Engineer: The target is a bacterial transcriptional regulator, or possibly one domain of it.

Target sequence: MSDTRTKILDVAEHLTQLKGFNGFSYLDLADAIGIKNSSIHYHFKAKADLALALVERVHEVQSTALDAFDNTLDTPQQRLQAVADSFQAYIQDEKFCLCGMMAAELQSVSPAVRSHLTLYFKDLQAWLTKQFVAMGETDAQNRALRFVSTAEGSLLLARLEGDPQIVGQALKSFIHG

Starting binder: HESLEQIVEKYASRIPQYRSFFERFGRQVLLRNAGTGDEEGVLKLIDAIFASMLEIYEKRQAQ

Analyst: All structures and binding effects here are model predictions, so experiments might show something different.

Engineer: The first trial mutates binder Ala48 to Leu, in helix 3, where the alanine grazes target Thr72. What happens?

Analyst: It is predicted to diminish binding sharply. The binder adopts a different pose, with leucine against target Leu145 and Ser149. The added hydrophobic surface may encourage that alternative placement. We keep the starting design as the parent sequence.

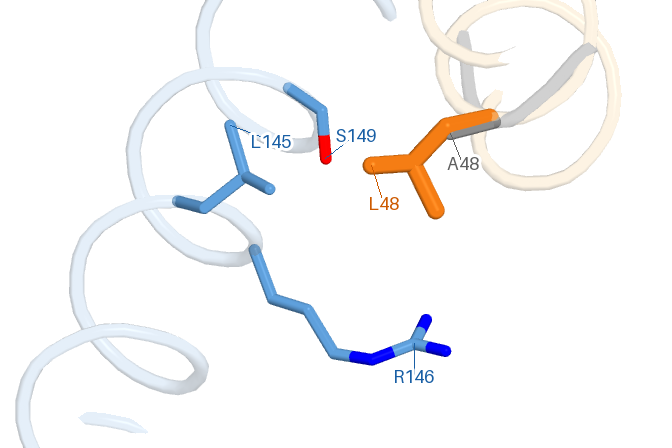
Ala48 to Leu, superimposed near target Leu145, Arg146 and Ser149, with the old side chain gray, the new one orange and target residues blue. Only one of the repeated predictions is pictured each time, with dashes for its possible hydrogen bonds; some don't hold up in repeat predictions, and the text doesn't count them.

Engineer: In binder helix 2, Arg32 lies against target Gln81 and forms a salt bridge with Asp85. What about Arg32 to Lys?

Analyst: The calculation strongly disfavors it and yields no reliable binding arrangement. Lysine keeps the charge, so arginine's reach and its broad, hydrogen-bonding guanidinium group probably matter. Arg32 stays.

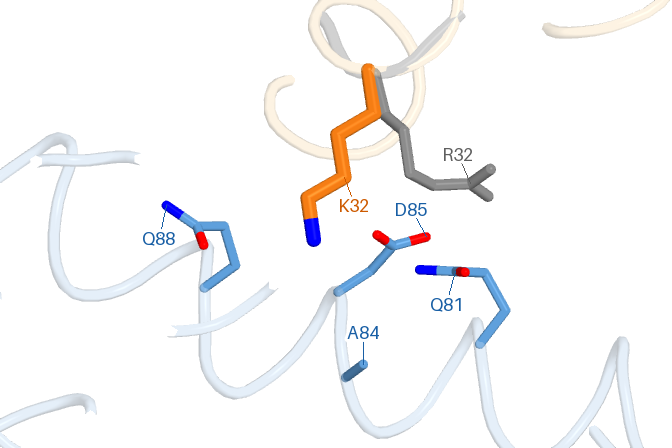
Arg32 to Lys, overlaid on the parent complex near target Gln81 and Asp85.

Engineer: Nearby Gln28 contacts target Asp85, Gln88 and Ala89 and hydrogen-bonds to Gln92. How does Gln28 to Arg fare?

Analyst: Predicted binding falls steeply, and the binder's placement becomes uncertain. Although target Asp85 offers an opposite charge, arginine may be too long for this closely surrounded position. The parent sequence is unchanged.

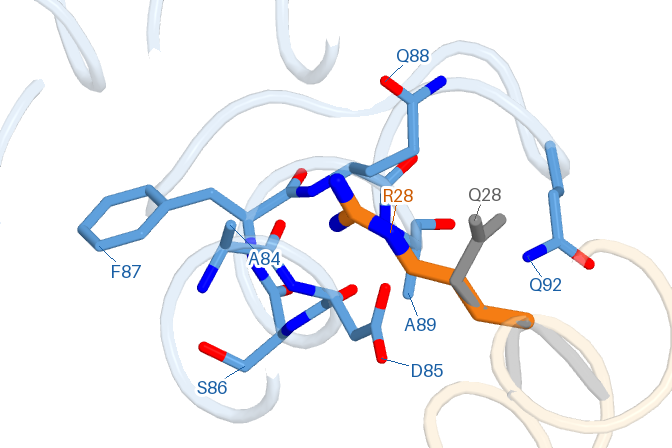
Gln28 to Arg, overlaid on the parent complex near target Asp85, Gln88, Ala89 and Gln92.

Engineer: And Gln17 to Glu, where the helix 2 glutamine rests against target Arg57?

Analyst: That is predicted to boost binding, and Glu17 joins the parent sequence. It keeps the same contact and plausibly adds electrostatic attraction, though no salt bridge appears there. Binder Arg60 also trades its bonds to target Ser63 and Asp67 for a salt bridge with Glu60.

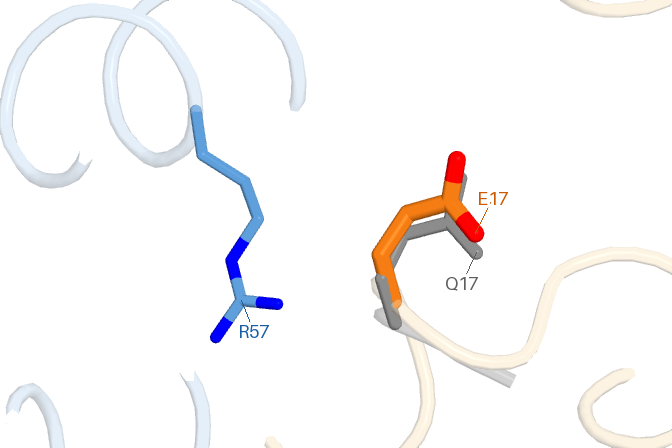
Gln17 to Glu beside target Arg57.

Engineer: Binder Phe21 sits against target Val61 and Ala65. What does Phe21 to Met do?

Analyst: The calculation rates it about equal, so Phe21 stays. Methionine keeps Val61 but loses Ala65, while binder Met53 gains contact with target Ala68. A flexible hydrophobic chain seems an adequate substitute for the ring.

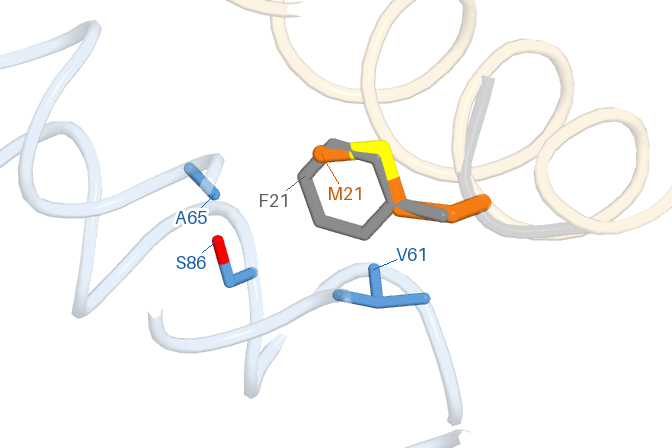
Phe21 to Met near target Val61, Ala65 and Ser86.

Engineer: Binder Tyr18 contacts target Val61 and hydrogen-bonds to Glu60 and Thr64. How about Tyr18 to Arg?

Analyst: Predicted binding hardly changes, and we keep tyrosine. Arginine loses Glu60 but retains Val61 and the Thr64 hydrogen bond, which may be enough. Binder Arg60 meanwhile drops its bond to target Thr64 and regains Ser63 and Asp67.

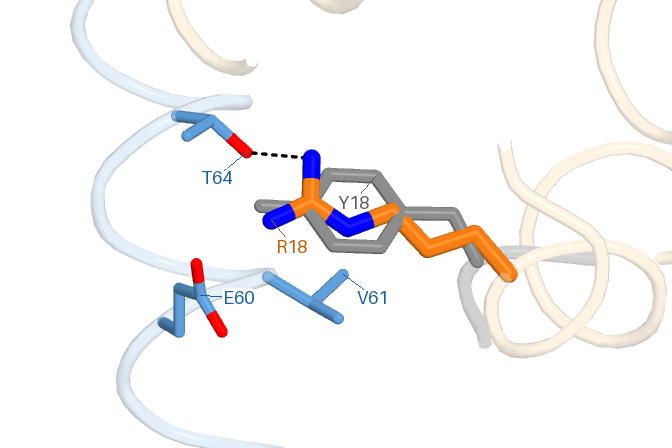
Tyr18 to Arg near target Glu60, Val61 and Thr64.

Engineer: Take Arg27 to Lys. This binder arginine touches target Gln92 and forms a salt bridge with Asp93.

Analyst: The calculation is indifferent, so Arg27 remains. Lysine keeps the Gln92 contact without the salt bridge, and a backbone hydrogen bond appears between binder Arg24 and target Gln92. The Asp93 pairing looks dispensable.

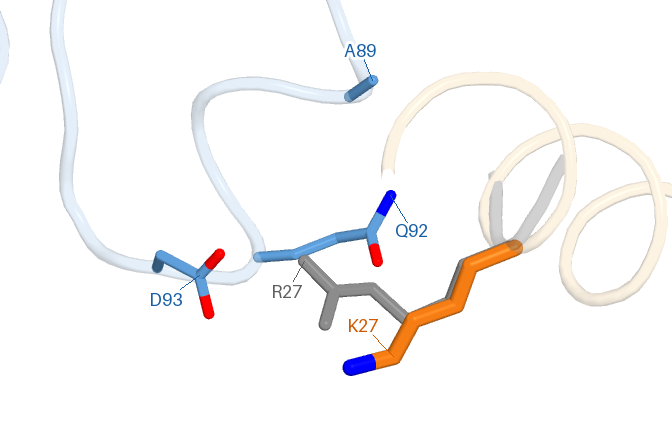
Arg27 to Lys near target Ala89, Gln92 and Asp93.

Engineer: Binder Leu31 only brushes target Gln92. Does Leu31 to Gln change anything?

Analyst: Very little in the predictions, and it is not adopted. Glutamine does hydrogen-bond to Gln92, but such a bond at the interface edge may merely replace one with water.

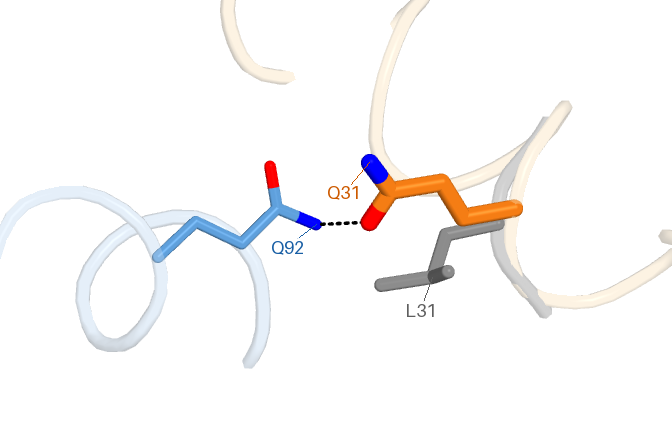
Leu31 to Gln beside target Gln92.

Engineer: What about Gln28 to Ser? In this parent sequence, the glutamine lies across target Asp85, Gln88 and Ala89.

Analyst: It is disfavored by the calculation, so glutamine stays. Serine touches Ala89 and hydrogen-bonds to the Asp85 backbone, but loses Gln88. Binder Arg60 also leaves target Glu60 for Ser63 and Asp67. Taken with the arginine result, this suggests position 28 suits an intermediate length.

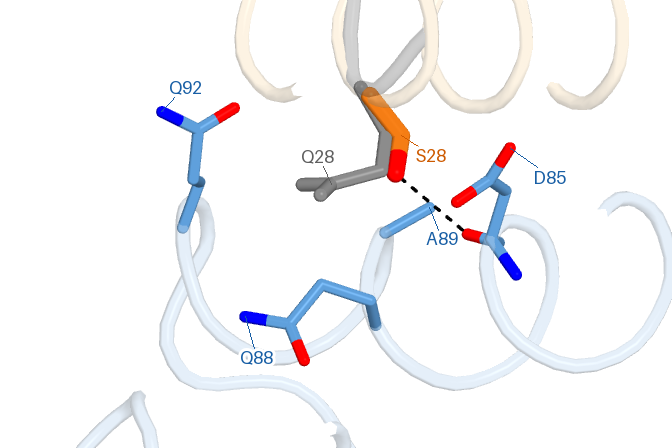
Gln28 to Ser near target Asp85, Gln88 and Ala89.

Engineer: Binder Ser20 makes marginal contact with target Glu13. What follows from Ser20 to Asp?

Analyst: Predicted binding holds level, and Ser20 is retained. Aspartate forms a salt bridge with target Lys95 but sits near the negative Glu13, so attraction and repulsion may cancel. Binder Arg24 also loses contact with target Ala89.

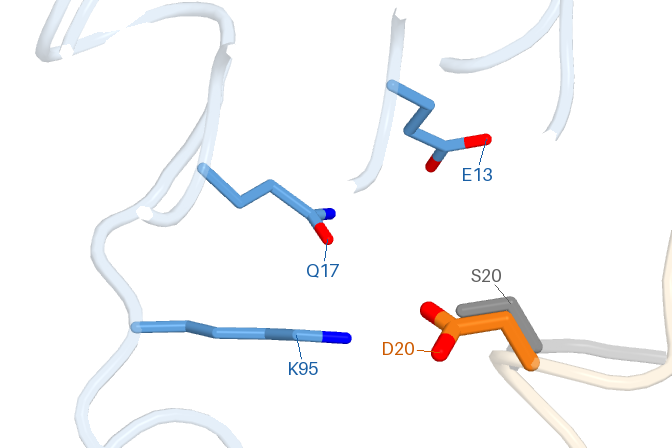
Ser20 to Asp near target Glu13, Gln17 and Lys95.

Engineer: How does Ala48 to Lys fare, given the alanine's faint contact with target Thr72?

Analyst: The calculation favors it, and Lys48 enters the parent sequence. Lysine makes fuller contact with Thr72. Size alone evidently does not explain leucine's result: lysine may supply reach while its charged tip discourages burial at another site.

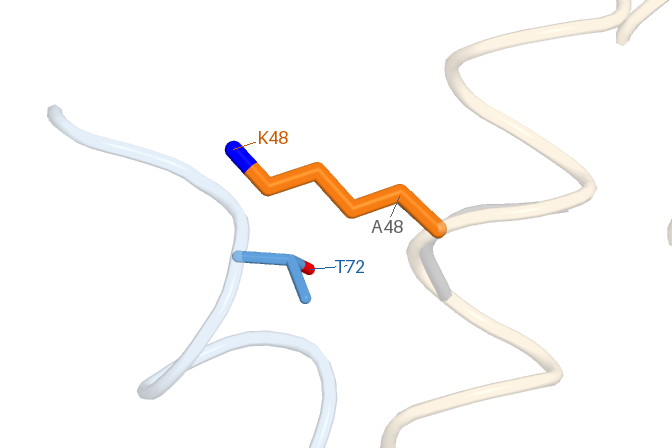
Ala48 to Lys beside target Thr72.

Engineer: What of Arg27 to Phe, replacing the binder residue that touches target Gln92 and pairs with Asp93?

Analyst: It is essentially neutral in the calculation, so we keep arginine. The ring rests on Gln92 with no salt bridge, suggesting that positive charge is optional here.

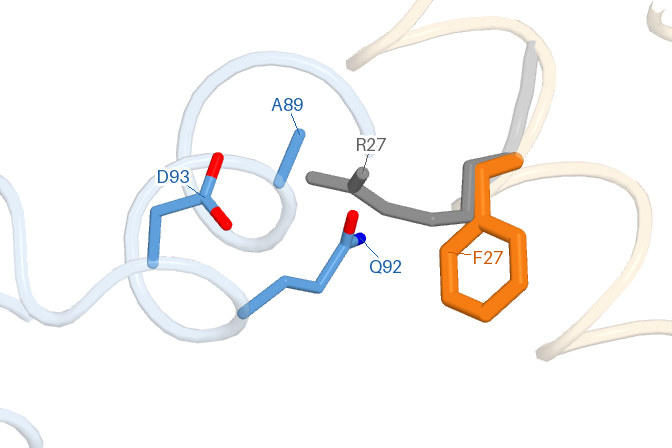
Arg27 to Phe near target Ala89, Gln92 and Asp93.

Engineer: Binder Val29 lies against target Asp85. And Val29 to Phe?

Analyst: There is no clear predicted change, and valine remains. Phenylalanine only skims Asp85, so its extra bulk apparently finds no useful surface.

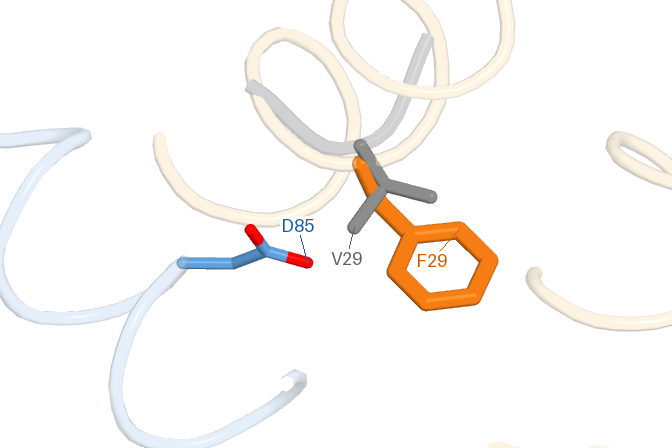
Val29 to Phe beside target Asp85.

Engineer: Consider Phe21 to Tyr, at the binder ring contacting target Val61 and Ala65.

Analyst: The calculation puts it on a par with the parent sequence, which stands. Tyrosine preserves both contacts and adds a hydrogen bond to target Ser86. The cost of stripping water from the hydroxyl may offset that bond.

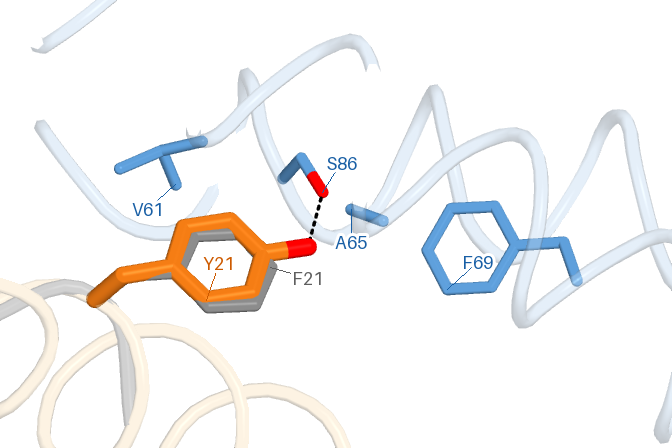
Phe21 to Tyr near target Val61, Ala65 and Ser86.

Engineer: How about Arg27 to His, again starting from contact with target Gln92 and a salt bridge to Asp93?

Analyst: Predicted binding is much the same, so Arg27 stays. Histidine gives up the salt bridge but touches and hydrogen-bonds to Gln92, and the backbone bond between binder Arg24 and that glutamine reappears. Every residue tried here reaches Gln92, which may explain the tolerance.

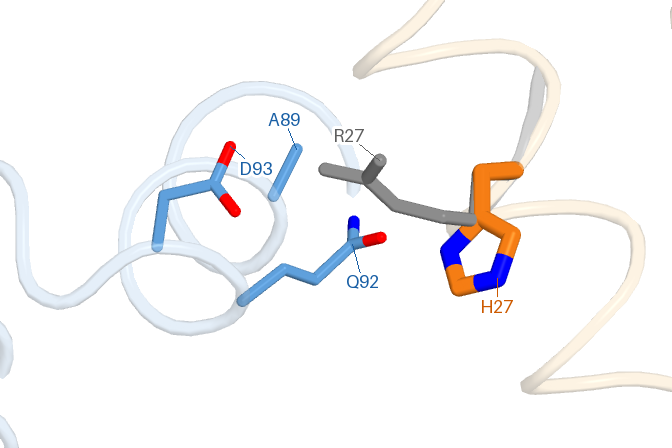
Arg27 to His near target Ala89, Gln92 and Asp93.

Engineer: Binder Arg24 rests on target Ala89 and Tyr90. What does Arg24 to Gln give?

Analyst: The calculation shows no real preference, and arginine is kept. Glutamine makes only glancing contacts with those residues and others nearby, including target Lys95. Arginine's packing may contribute little, or be offset by the positive charge of Lys95.

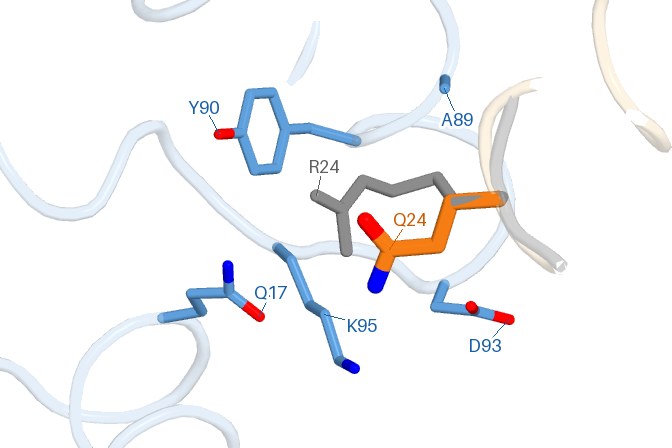
Arg24 to Gln near target Ala89, Tyr90, Asp93 and Lys95.

Engineer: And Arg24 to Asn, at that same contact with target Ala89 and Tyr90?

Analyst: It leaves predicted binding about where it was and is not carried forward. Asparagine just reaches target Ala89 and Gln92, and binder Arg27 loses its salt bridge to Asp93. Again, neither interaction seems essential.

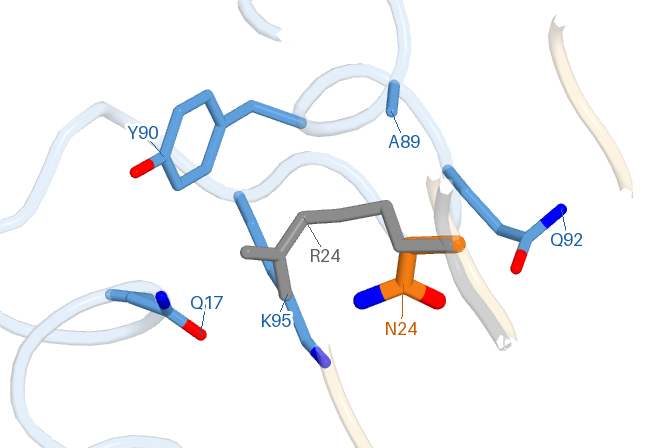
Arg24 to Asn near target Ala89, Tyr90 and Gln92.

Engineer: Which design comes out best overall?

Analyst: The one combining Gln17 to Glu and Ala48 to Lys. It is strongly favored over the start by the calculation, and its interface is modelled with confidence.

Final binder: HESLEQIVEKYASRIPEYRSFFERFGRQVLLRNAGTGDEEGVLKLIDKIFASMLEIYEKRQAQ

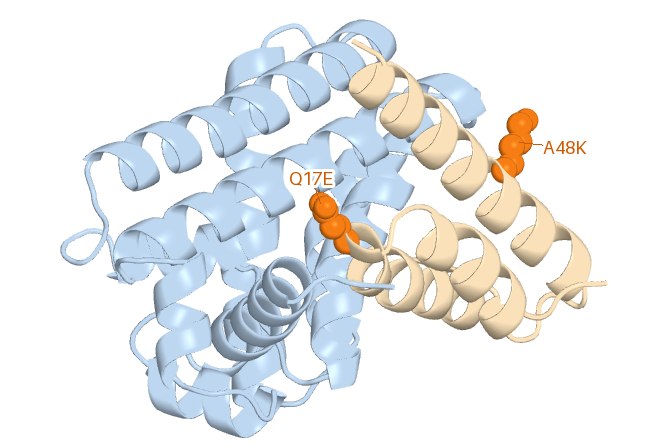
The final complex, with the target pale blue, the binder pale orange and the side chains of Glu17 and Lys48 as orange spheres.

Engineer: What does this target want from a binder?

Analyst: The predictions favor arginine at binder position 32, paired with target Asp85, and a mid-length glutamine at 28, across Asp85, Gln88 and Ala89. They also favor glutamate at 17 near target Arg57 and lysine at 48 against Thr72.

The modelled hydrophobic contacts come largely from binder Phe21, Phe25, Leu45, Ile49, Met53 and Ile56, covering target residues such as Val61, Ala65, Ala68, Phe69 and Leu73. Of these binder positions only 21 is tested, and it also accepts methionine or tyrosine. Binder Tyr18, Ser52 and Arg60 supply polar contacts alongside.

Positions 18, 20, 24, 27, 29 and 31 tolerate the mutations tried, and extra hydrogen bonds or salt bridges among them bring no clear predicted gain. The calculations argue against lysine at 32, arginine or serine at 28, and leucine at 48.